# Fitting a Minibinder to Dihydrofolate Reductase

The binding site on this Comamonadaceae dihydrofolate reductase posed a mixed chemical problem. Nonpolar side chains lay among charged ones and loop backbone, so a binder had to cover greasy surface while leaving polar groups access to water or a partner.

Target sequence: MRINMIFARAANGVIGNNNRMPWHLPEDMAHFKRLTQGWPVIMGRKTWDSLPPKFRPLPGRTNIVITRQQDWKEDGAEPAASLADALSLCGQSEEVWVIGGAQIYAQAKPLAQRIEVTEIAQDFEGDAFAPPLGSEWIEAAREDHISSNGLKFSFITYDKHKGN

Starting 76-residue minibinder: SYFAYFDISTAEEFVDFILLFGIEDFFRKKGLYSRINLEELERRAREIKKNSKSYEEAAKRIFDFLEKVAEELKAQ

In silico complex, binder last:
């Protein structure tokens, strides 16, 4: 089973401002859909709450929500008490996708083999930042794009270096 | 990731969401997903967006289109 992480960041590392992404990038939403389609997605409760209520769960994939709240239930979500429990719910899936938030990324990073980063080639003002990936993460691929709204961005694949 | 914070407060954001997730969601919630060609409906919805005078018009026309497809399927 390959454990993947996926997120978007600005050139200066910003991922949010006042609990919102400071950009609108439909090409990144399409990228997210293509990569996660048909695979389990794992998220924290805050990320689940941030999905538009009318469009929960993300269609066509198992939505697993990590929460410590024992009585938490939402239609379309599989609750899990921990990342380990969430991974056990994925069964024999070849891939799983960790989609946020920051605490869940921190727990998943030691276990993940691949990180898909969308990097917007512009600085944005913000109050939340992407964590550094560290030297064990090697850029394996890069696709450079220009959005229909003029933003330059890249889809970057990082693979974990096998060296101990 | 904070990308999951969709601000669907504008017609543009609503149209972009419909084109990527909303058609599949619409038909899954109606129990009709197995009876559609999703790629074809997405293609037709993109044509509606392209041929509309505004995002507000596009949203209305796409929704009307999806409802018509659902009604035709229920009538079979």
């Amino acid at each position: 089973m390959r454990i993947n992480m996926i997120f978007a960041r600005a050139a200066n590392g910003v991922i949010g401002n006042n609990n919102r992404m400071p950009w609108h990038l439909p090409e990144d939403m399409a990228h997210f859909k293509r990569l996660t389609q048909g695979w389990p997605v794992i998220m924290g409760r805050k990320t689940w709450d941030s999905l538009p209520p009318k469009f929960r769960p993300l269609p066509g994939r198992t939505n697993i929500v990590i929460t410590r709240q024992q009585d938490w239930k939402e239609d379309g979500a599989e609750p899990a008490a921990s990342l380990a429990d969430a991974l056990s719910l994925c069964g024999q899936s070849e891939e799983v996708w960790v989609i946020g938030g920051a605490q869940i990324y921190a727990q998943a990073k030691p276990l993940a083999q691949r990180i898909e980063v969308t990097e917007i080639a512009q600085d944005f003002e913000g109050d939340a930042f992407a964590p550094p990936l560290g030297s064990e993460w090697i850029e394996a691929a890069r696709e450079d794009h220009i959005s229909s709204n003029g933003l330059k961005f890249s889809f970057i694949t990082y693979d974990k270096h096998k060296g101990n | 990731s904070y990308f999951a914070y969709f601000d669907i407060s504008t017609a543009e954001e609503f149209v972009d969401f419909i084109l990527l997730f909303g058609i599949e969601d619409f038909f899954r919630k109606k129990g009709l997903y197995s009876r559609i060609n999703l790629e074809e409906l997405e293609r037709r919805a993109r044509e509606i967006k392209k041929n509309s005078k505004s995002y507000e018009e596009a949203a209305k026309r796409i929704f009307d289109f999806l409802e018509k497809v659902a009604e035709e399927l229920k009538a079979q």

All structures and binding effects here were computed rather than measured, and they may be mistaken. Each mutant was made from and compared with the reference, the best design up to that point. Edits always refer to the binder.

## The charged rim

With E42Y, in the binder's second helix, predicted binding was weaker. E42 had formed a salt bridge with target K33, which neutral tyrosine could not replace. The mutant could not be placed reliably, however, so that explanation remained tentative.

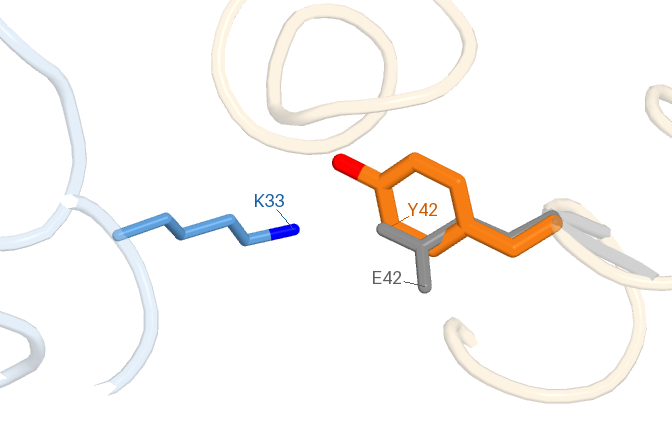
E42Y is overlaid on the earlier pose near target K33, with the old side chain gray, the new one orange and target residues blue. These views use one predicted model apiece and draw its polar contacts as dashes; the text counts only contacts that most of the models share.

The first-helix edit R28H decreased predicted affinity. R28 had only grazed target P59 and G60, and the mutant's placement was uncertain, leaving the loss unexplained.

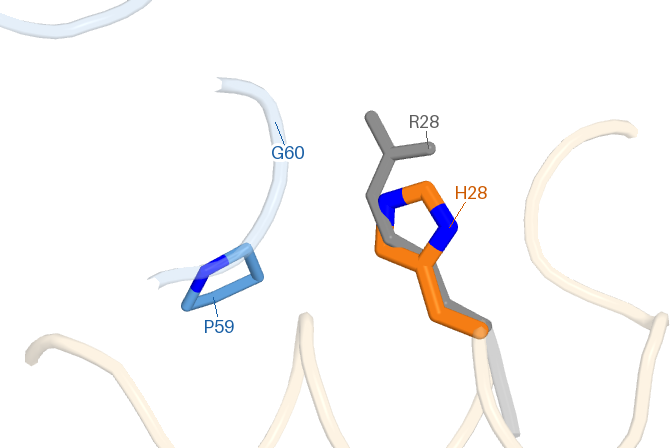
R28H is shown beside target P59 and G60.

D25A greatly improved the modelled interface, and this mutant became the reference. Like aspartate, alanine lay against target F55 and P59, probably without the cost of stripping water from a charge. Binder F17, F21 and F26 gained contacts with target L58, R61 and F55, respectively. Binder K29 lost its hydrogen bond to the target backbone, and the E42 salt bridge disappeared, so neither seemed essential.

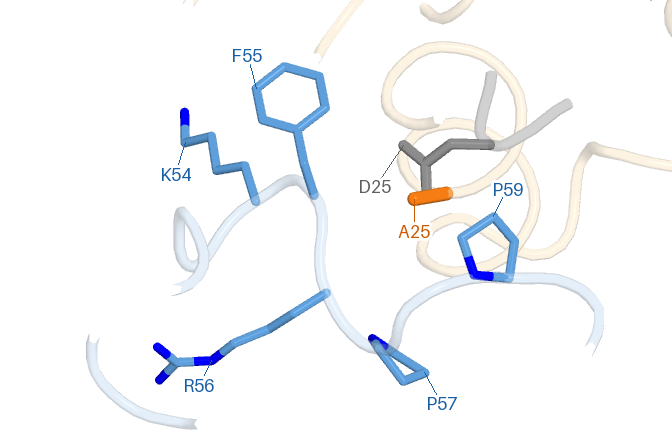
D25A appears among target K54, F55, R56, P57 and P59.

## The N-terminal loop and adjoining helix

The Y2N mutant was predicted to bind better and became the reference. Y2 had by then no persistent partner, whereas asparagine brushed target T47 and G101, and binder F6 reached target I99. A smaller polar side chain may have let the loop settle more closely.

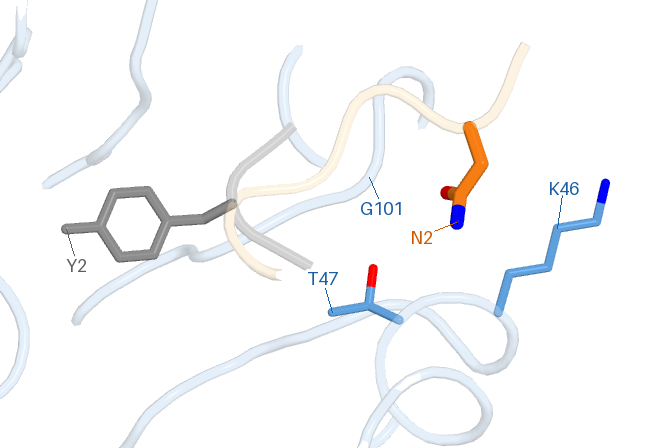
Y2N is shown near target K46, T47 and G101, with the old binder overlaid on the new pose.

Y5M left predicted affinity about the same and was not kept. In the reference, Y5 nestled among target I6, F7, D28, F32 and I99, hydrogen-bonding to D28 and, backbone to backbone, to I99. Methionine retained only F32, while binder D7 gained contact with target M21. The contacts did not explain why so much loss cost so little.

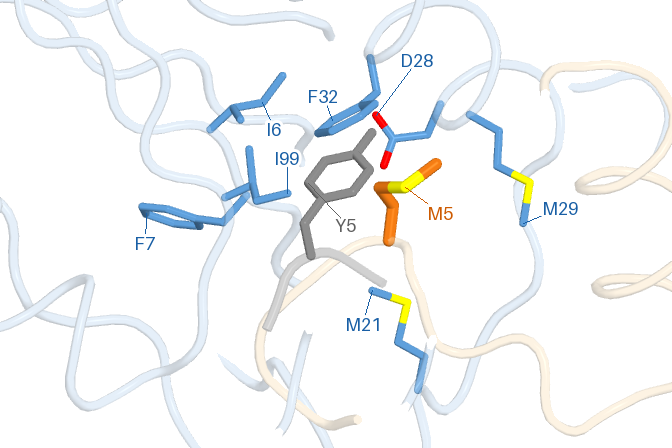
Y5M is surrounded by target residues including I6, D28, F32 and I99.

Predicted binding was stronger with F14L, in the first helix, and the edit was carried forward. Phenylalanine had touched target P52 and F55; leucine touched only P52. Binder A4 now met target G100, and binder K29 hydrogen-bonded to the backbone of target P53. Less bulk may have eased the fit while preserving nonpolar contact with the proline.

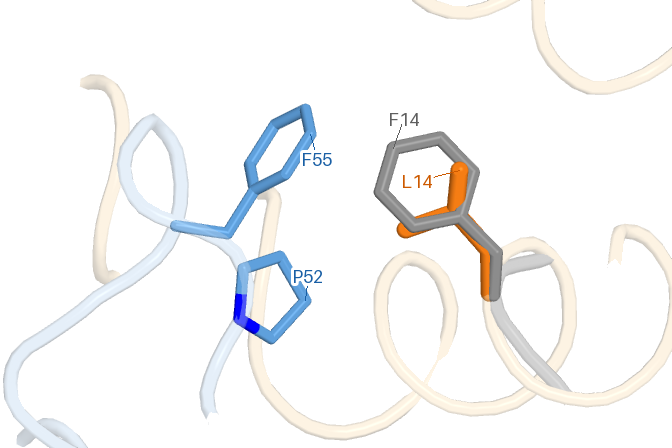
F14L lies beside target P52 and F55.

Combining F3H, D7N and F63I made no appreciable difference to predicted binding, so the reference stood. F3 had contacted target F7, I15, A102, Y105, A130 and P131, with a backbone hydrogen bond to A102; histidine instead met target N19. Binder position 7 moved its hydrogen bond from the backbone of target M21 to that of N19. In the third helix, position 63 exchanged target K54 for F55, while binder E67 gained a salt bridge with K54. Gains and losses may have balanced.

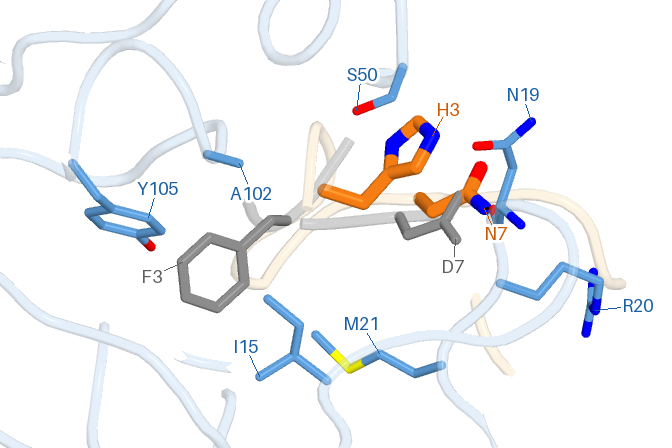
F3H and D7N are shown with target residues including I15, N19, M21 and A102.

F3H alone was also essentially neutral for predicted affinity and was set aside. Histidine preserved the backbone bond to target A102 and rested against I15, G16 and A128, although binder F6 lost target I99. Position 3 apparently tolerated a smaller, more polar ring.

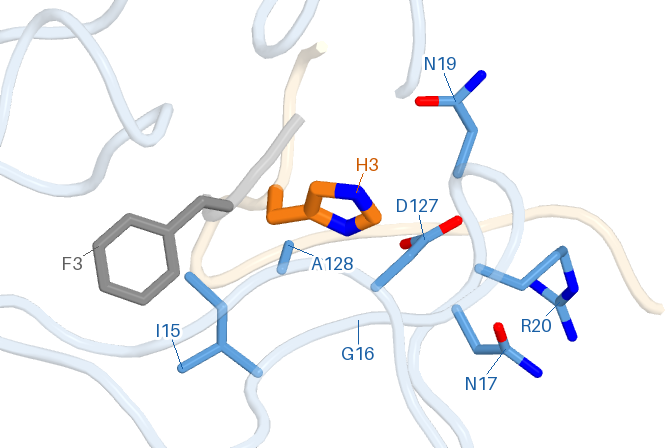
F3H appears near target I15, G16, N19 and A128.

## The helix face and the loop pocket

G22W was predicted to destabilize the complex severely. Glycine in the first helix had only skimmed target F55, whereas tryptophan pressed against K54 and F55. The binder shifted, and its F3 lost target F7 and A102. The indole probably needed more room than the original arrangement allowed.

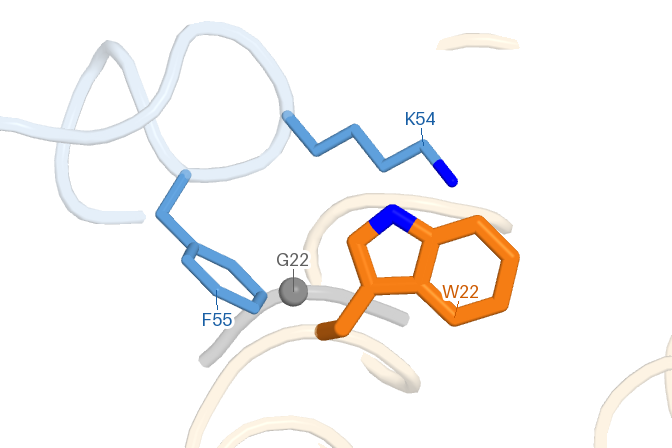
G22W is shown against target K54 and F55.

The modelled interface deteriorated with I18L. Both isomers contacted target F55, but binder F3 gave up target F7 and A102 and gained M21. Different branching in the helix may have altered how the distant loop was seated.

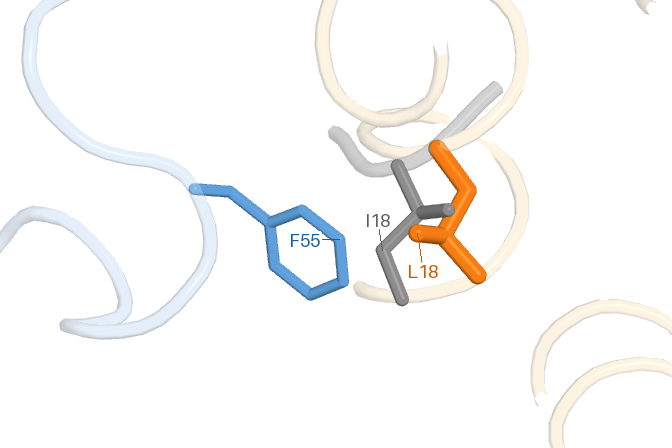
I18L sits next to target F55.

The R28F mutant was predicted to bind worse. Phenylalanine found no lasting partner in place of arginine's light contact with target P59 and G60, and binder F3 and F6 lost contacts. Since histidine had also fared poorly, this peripheral position may have suited a flexible, charged side chain better than a ring.

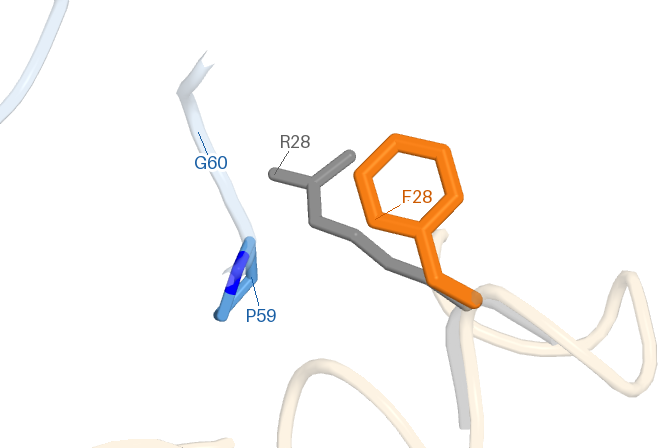
R28F is drawn with target P59 and G60.

Predicted affinity decreased with the loop edit Y5W. Tryptophan lay against target D28, M29 and F32 but lacked tyrosine's hydrogen bonds to D28 and I99, and binder F3 lost target F7 and A102. Methionine had surrendered the same hydrogen bonds without penalty, making excess bulk the likelier cause.

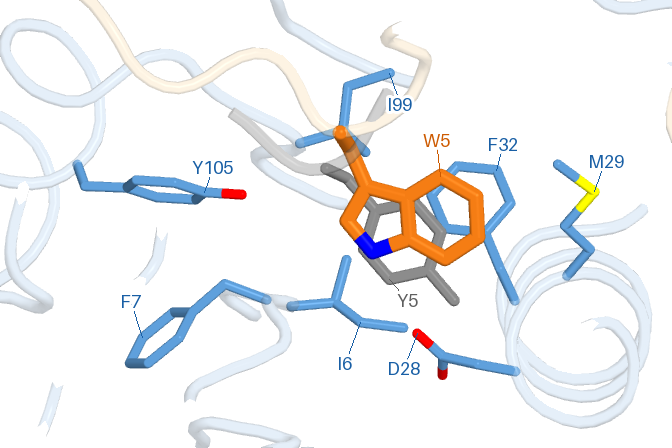
Y5W appears among target residues including D28, M29, F32 and I99.

A25Y made predicted binding much weaker. Tyrosine kept target F55 but lost P59, and binder F3 again parted from target F7 and A102. Alanine's advantage over both aspartate and tyrosine suggested a tight space suited to a small nonpolar group.

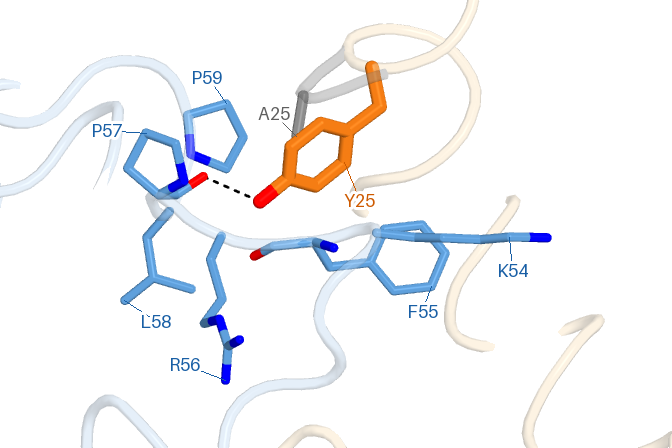
A25Y is shown along the target loop from K54 to P59.

Together, F3Y, A4T and Y5F left the modelled interface about as favorable as before and were not retained. Y3 contacted target I15 and Y105, while T4 kept target T47 but lost G100. F5, lacking a hydroxyl, made no hydrogen bonds to target D28, yet stayed in the pocket with its backbone bond to I99. As with methionine, bonding to D28 appeared dispensable.

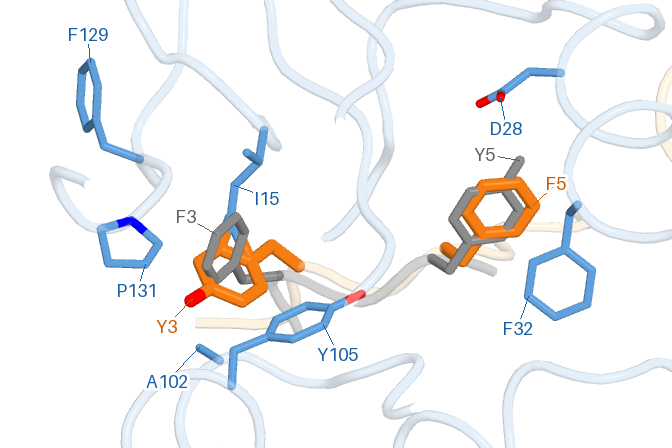
F3Y and Y5F are drawn with target residues including I15, D28, F32 and Y105.

The combination F3H, A4G and D7N was predicted to stabilize the complex, and this mutant became the reference. H3 lay against target I15, G16 and A128, and N7 hydrogen-bonded to the backbone of target N19 instead of M21. Where alanine had rested on target T47 and G100, glycine lightly touched these and M21, I99, G101 and Y105. Its flexibility may have helped the loop follow the cleft. The other edits had appeared in neutral mutants, but A4G was never tried alone, so the gain belonged to the combination.

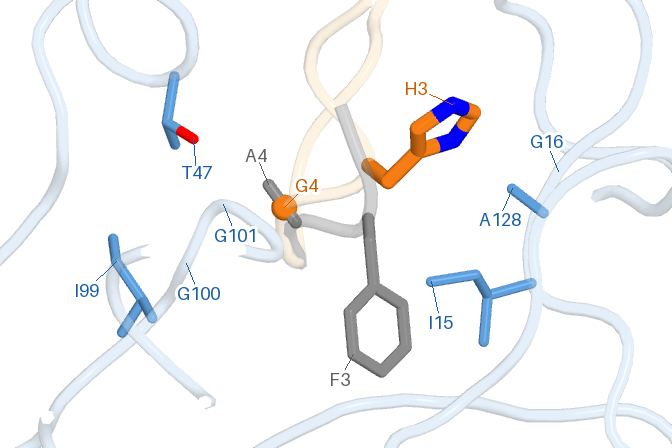
F3H and A4G are shown near target I15, G16, T47, G100 and A128.

Predicted affinity decreased sharply when S1M, L14Y and A25D were combined. M1, like serine, made only glancing contacts. Y14 kept target P52 and added F55 and a hydrogen bond to K54, while D25 put a charge back against target F55 and P59. Binder Y5 lost its backbone bonds to target I99 and Y105. The earlier D25A result made aspartate a plausible cause, although its share could not be separated here.

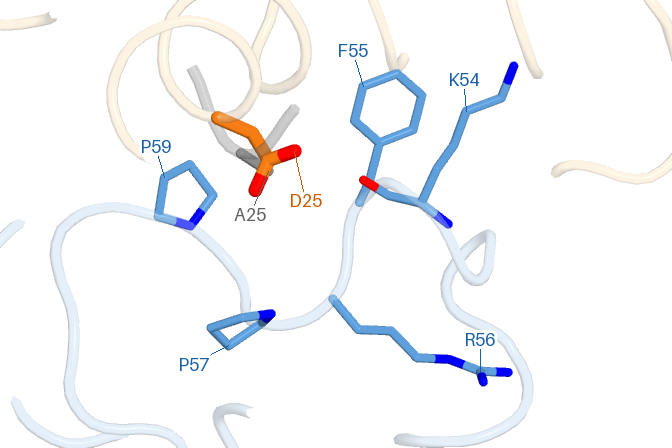
A25D lies beside target K54, F55, R56, P57 and P59.

The first-helix mutant F26L was predicted to bind about as well as the reference, which was retained. Leucine preserved the contact with target F55, a residue that binder L14 gained and binder L66 lost. The nonpolar cluster seemed able to rearrange around a smaller member.

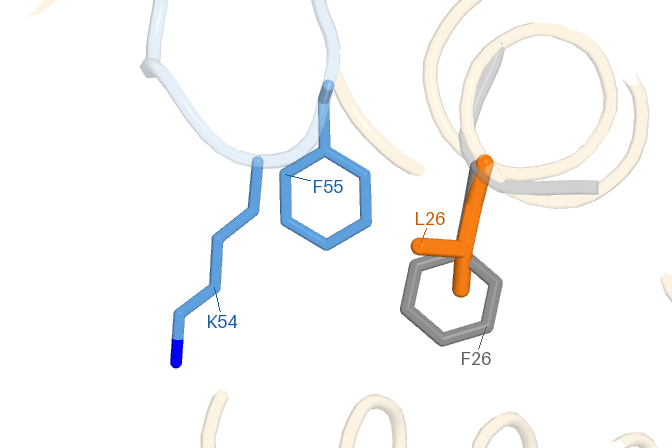
F26L appears with target K54 and F55.

## The interface as a whole

The best design carried Y2N, F3H, A4G, D7N, F14L and D25A. Its predicted binding was far stronger than that of the starting design, and its interface was modelled with confidence.

Final sequence: SNHGYFNISTAEELVDFILLFGIEAFFRKKGLYSRINLEELERRAREIKKNSKSYEEAAKRIFDFLEKVAEELKAQ

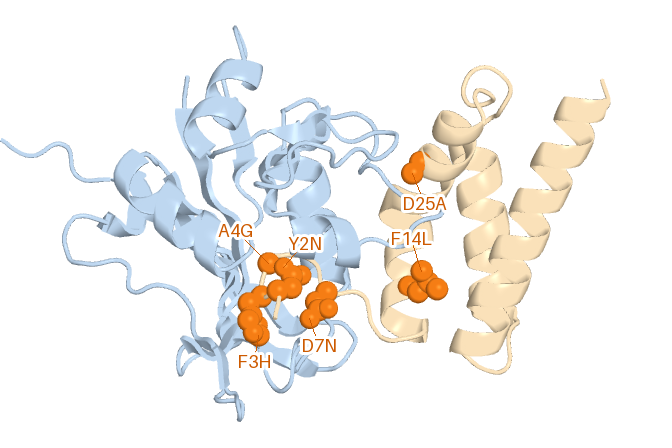
The final complex is shown with the target pale blue, the binder pale orange and side chains that differ from the start as orange spheres.

The predictions favored a closely fitting nonpolar helix face against the target loop from L51 to P59. Binder L14, F17, I18, F21, A25 and F26 carried this surface, with D16 hydrogen-bonding to target H24 nearby. The clearest preferences were for small residues, alanine at binder position 25 and glycine at 22. Leucine was favored at 14, isoleucine at 18 and arginine at 28, while 26 accepted phenylalanine or leucine. Glutamate was preferred to tyrosine at 42, for uncertain reasons.

In the binder's loop, the predictions favored asparagine at 2 and the combination of H3, G4 and N7, with Y5 and F6 supplying contacts around target F32 and I99. Position 5 also tolerated methionine and, alongside other edits, phenylalanine. The features to avoid, according to the models, were a negative charge at binder position 25, large rings at 22 or 25, rings at 28 and tryptophan at 5.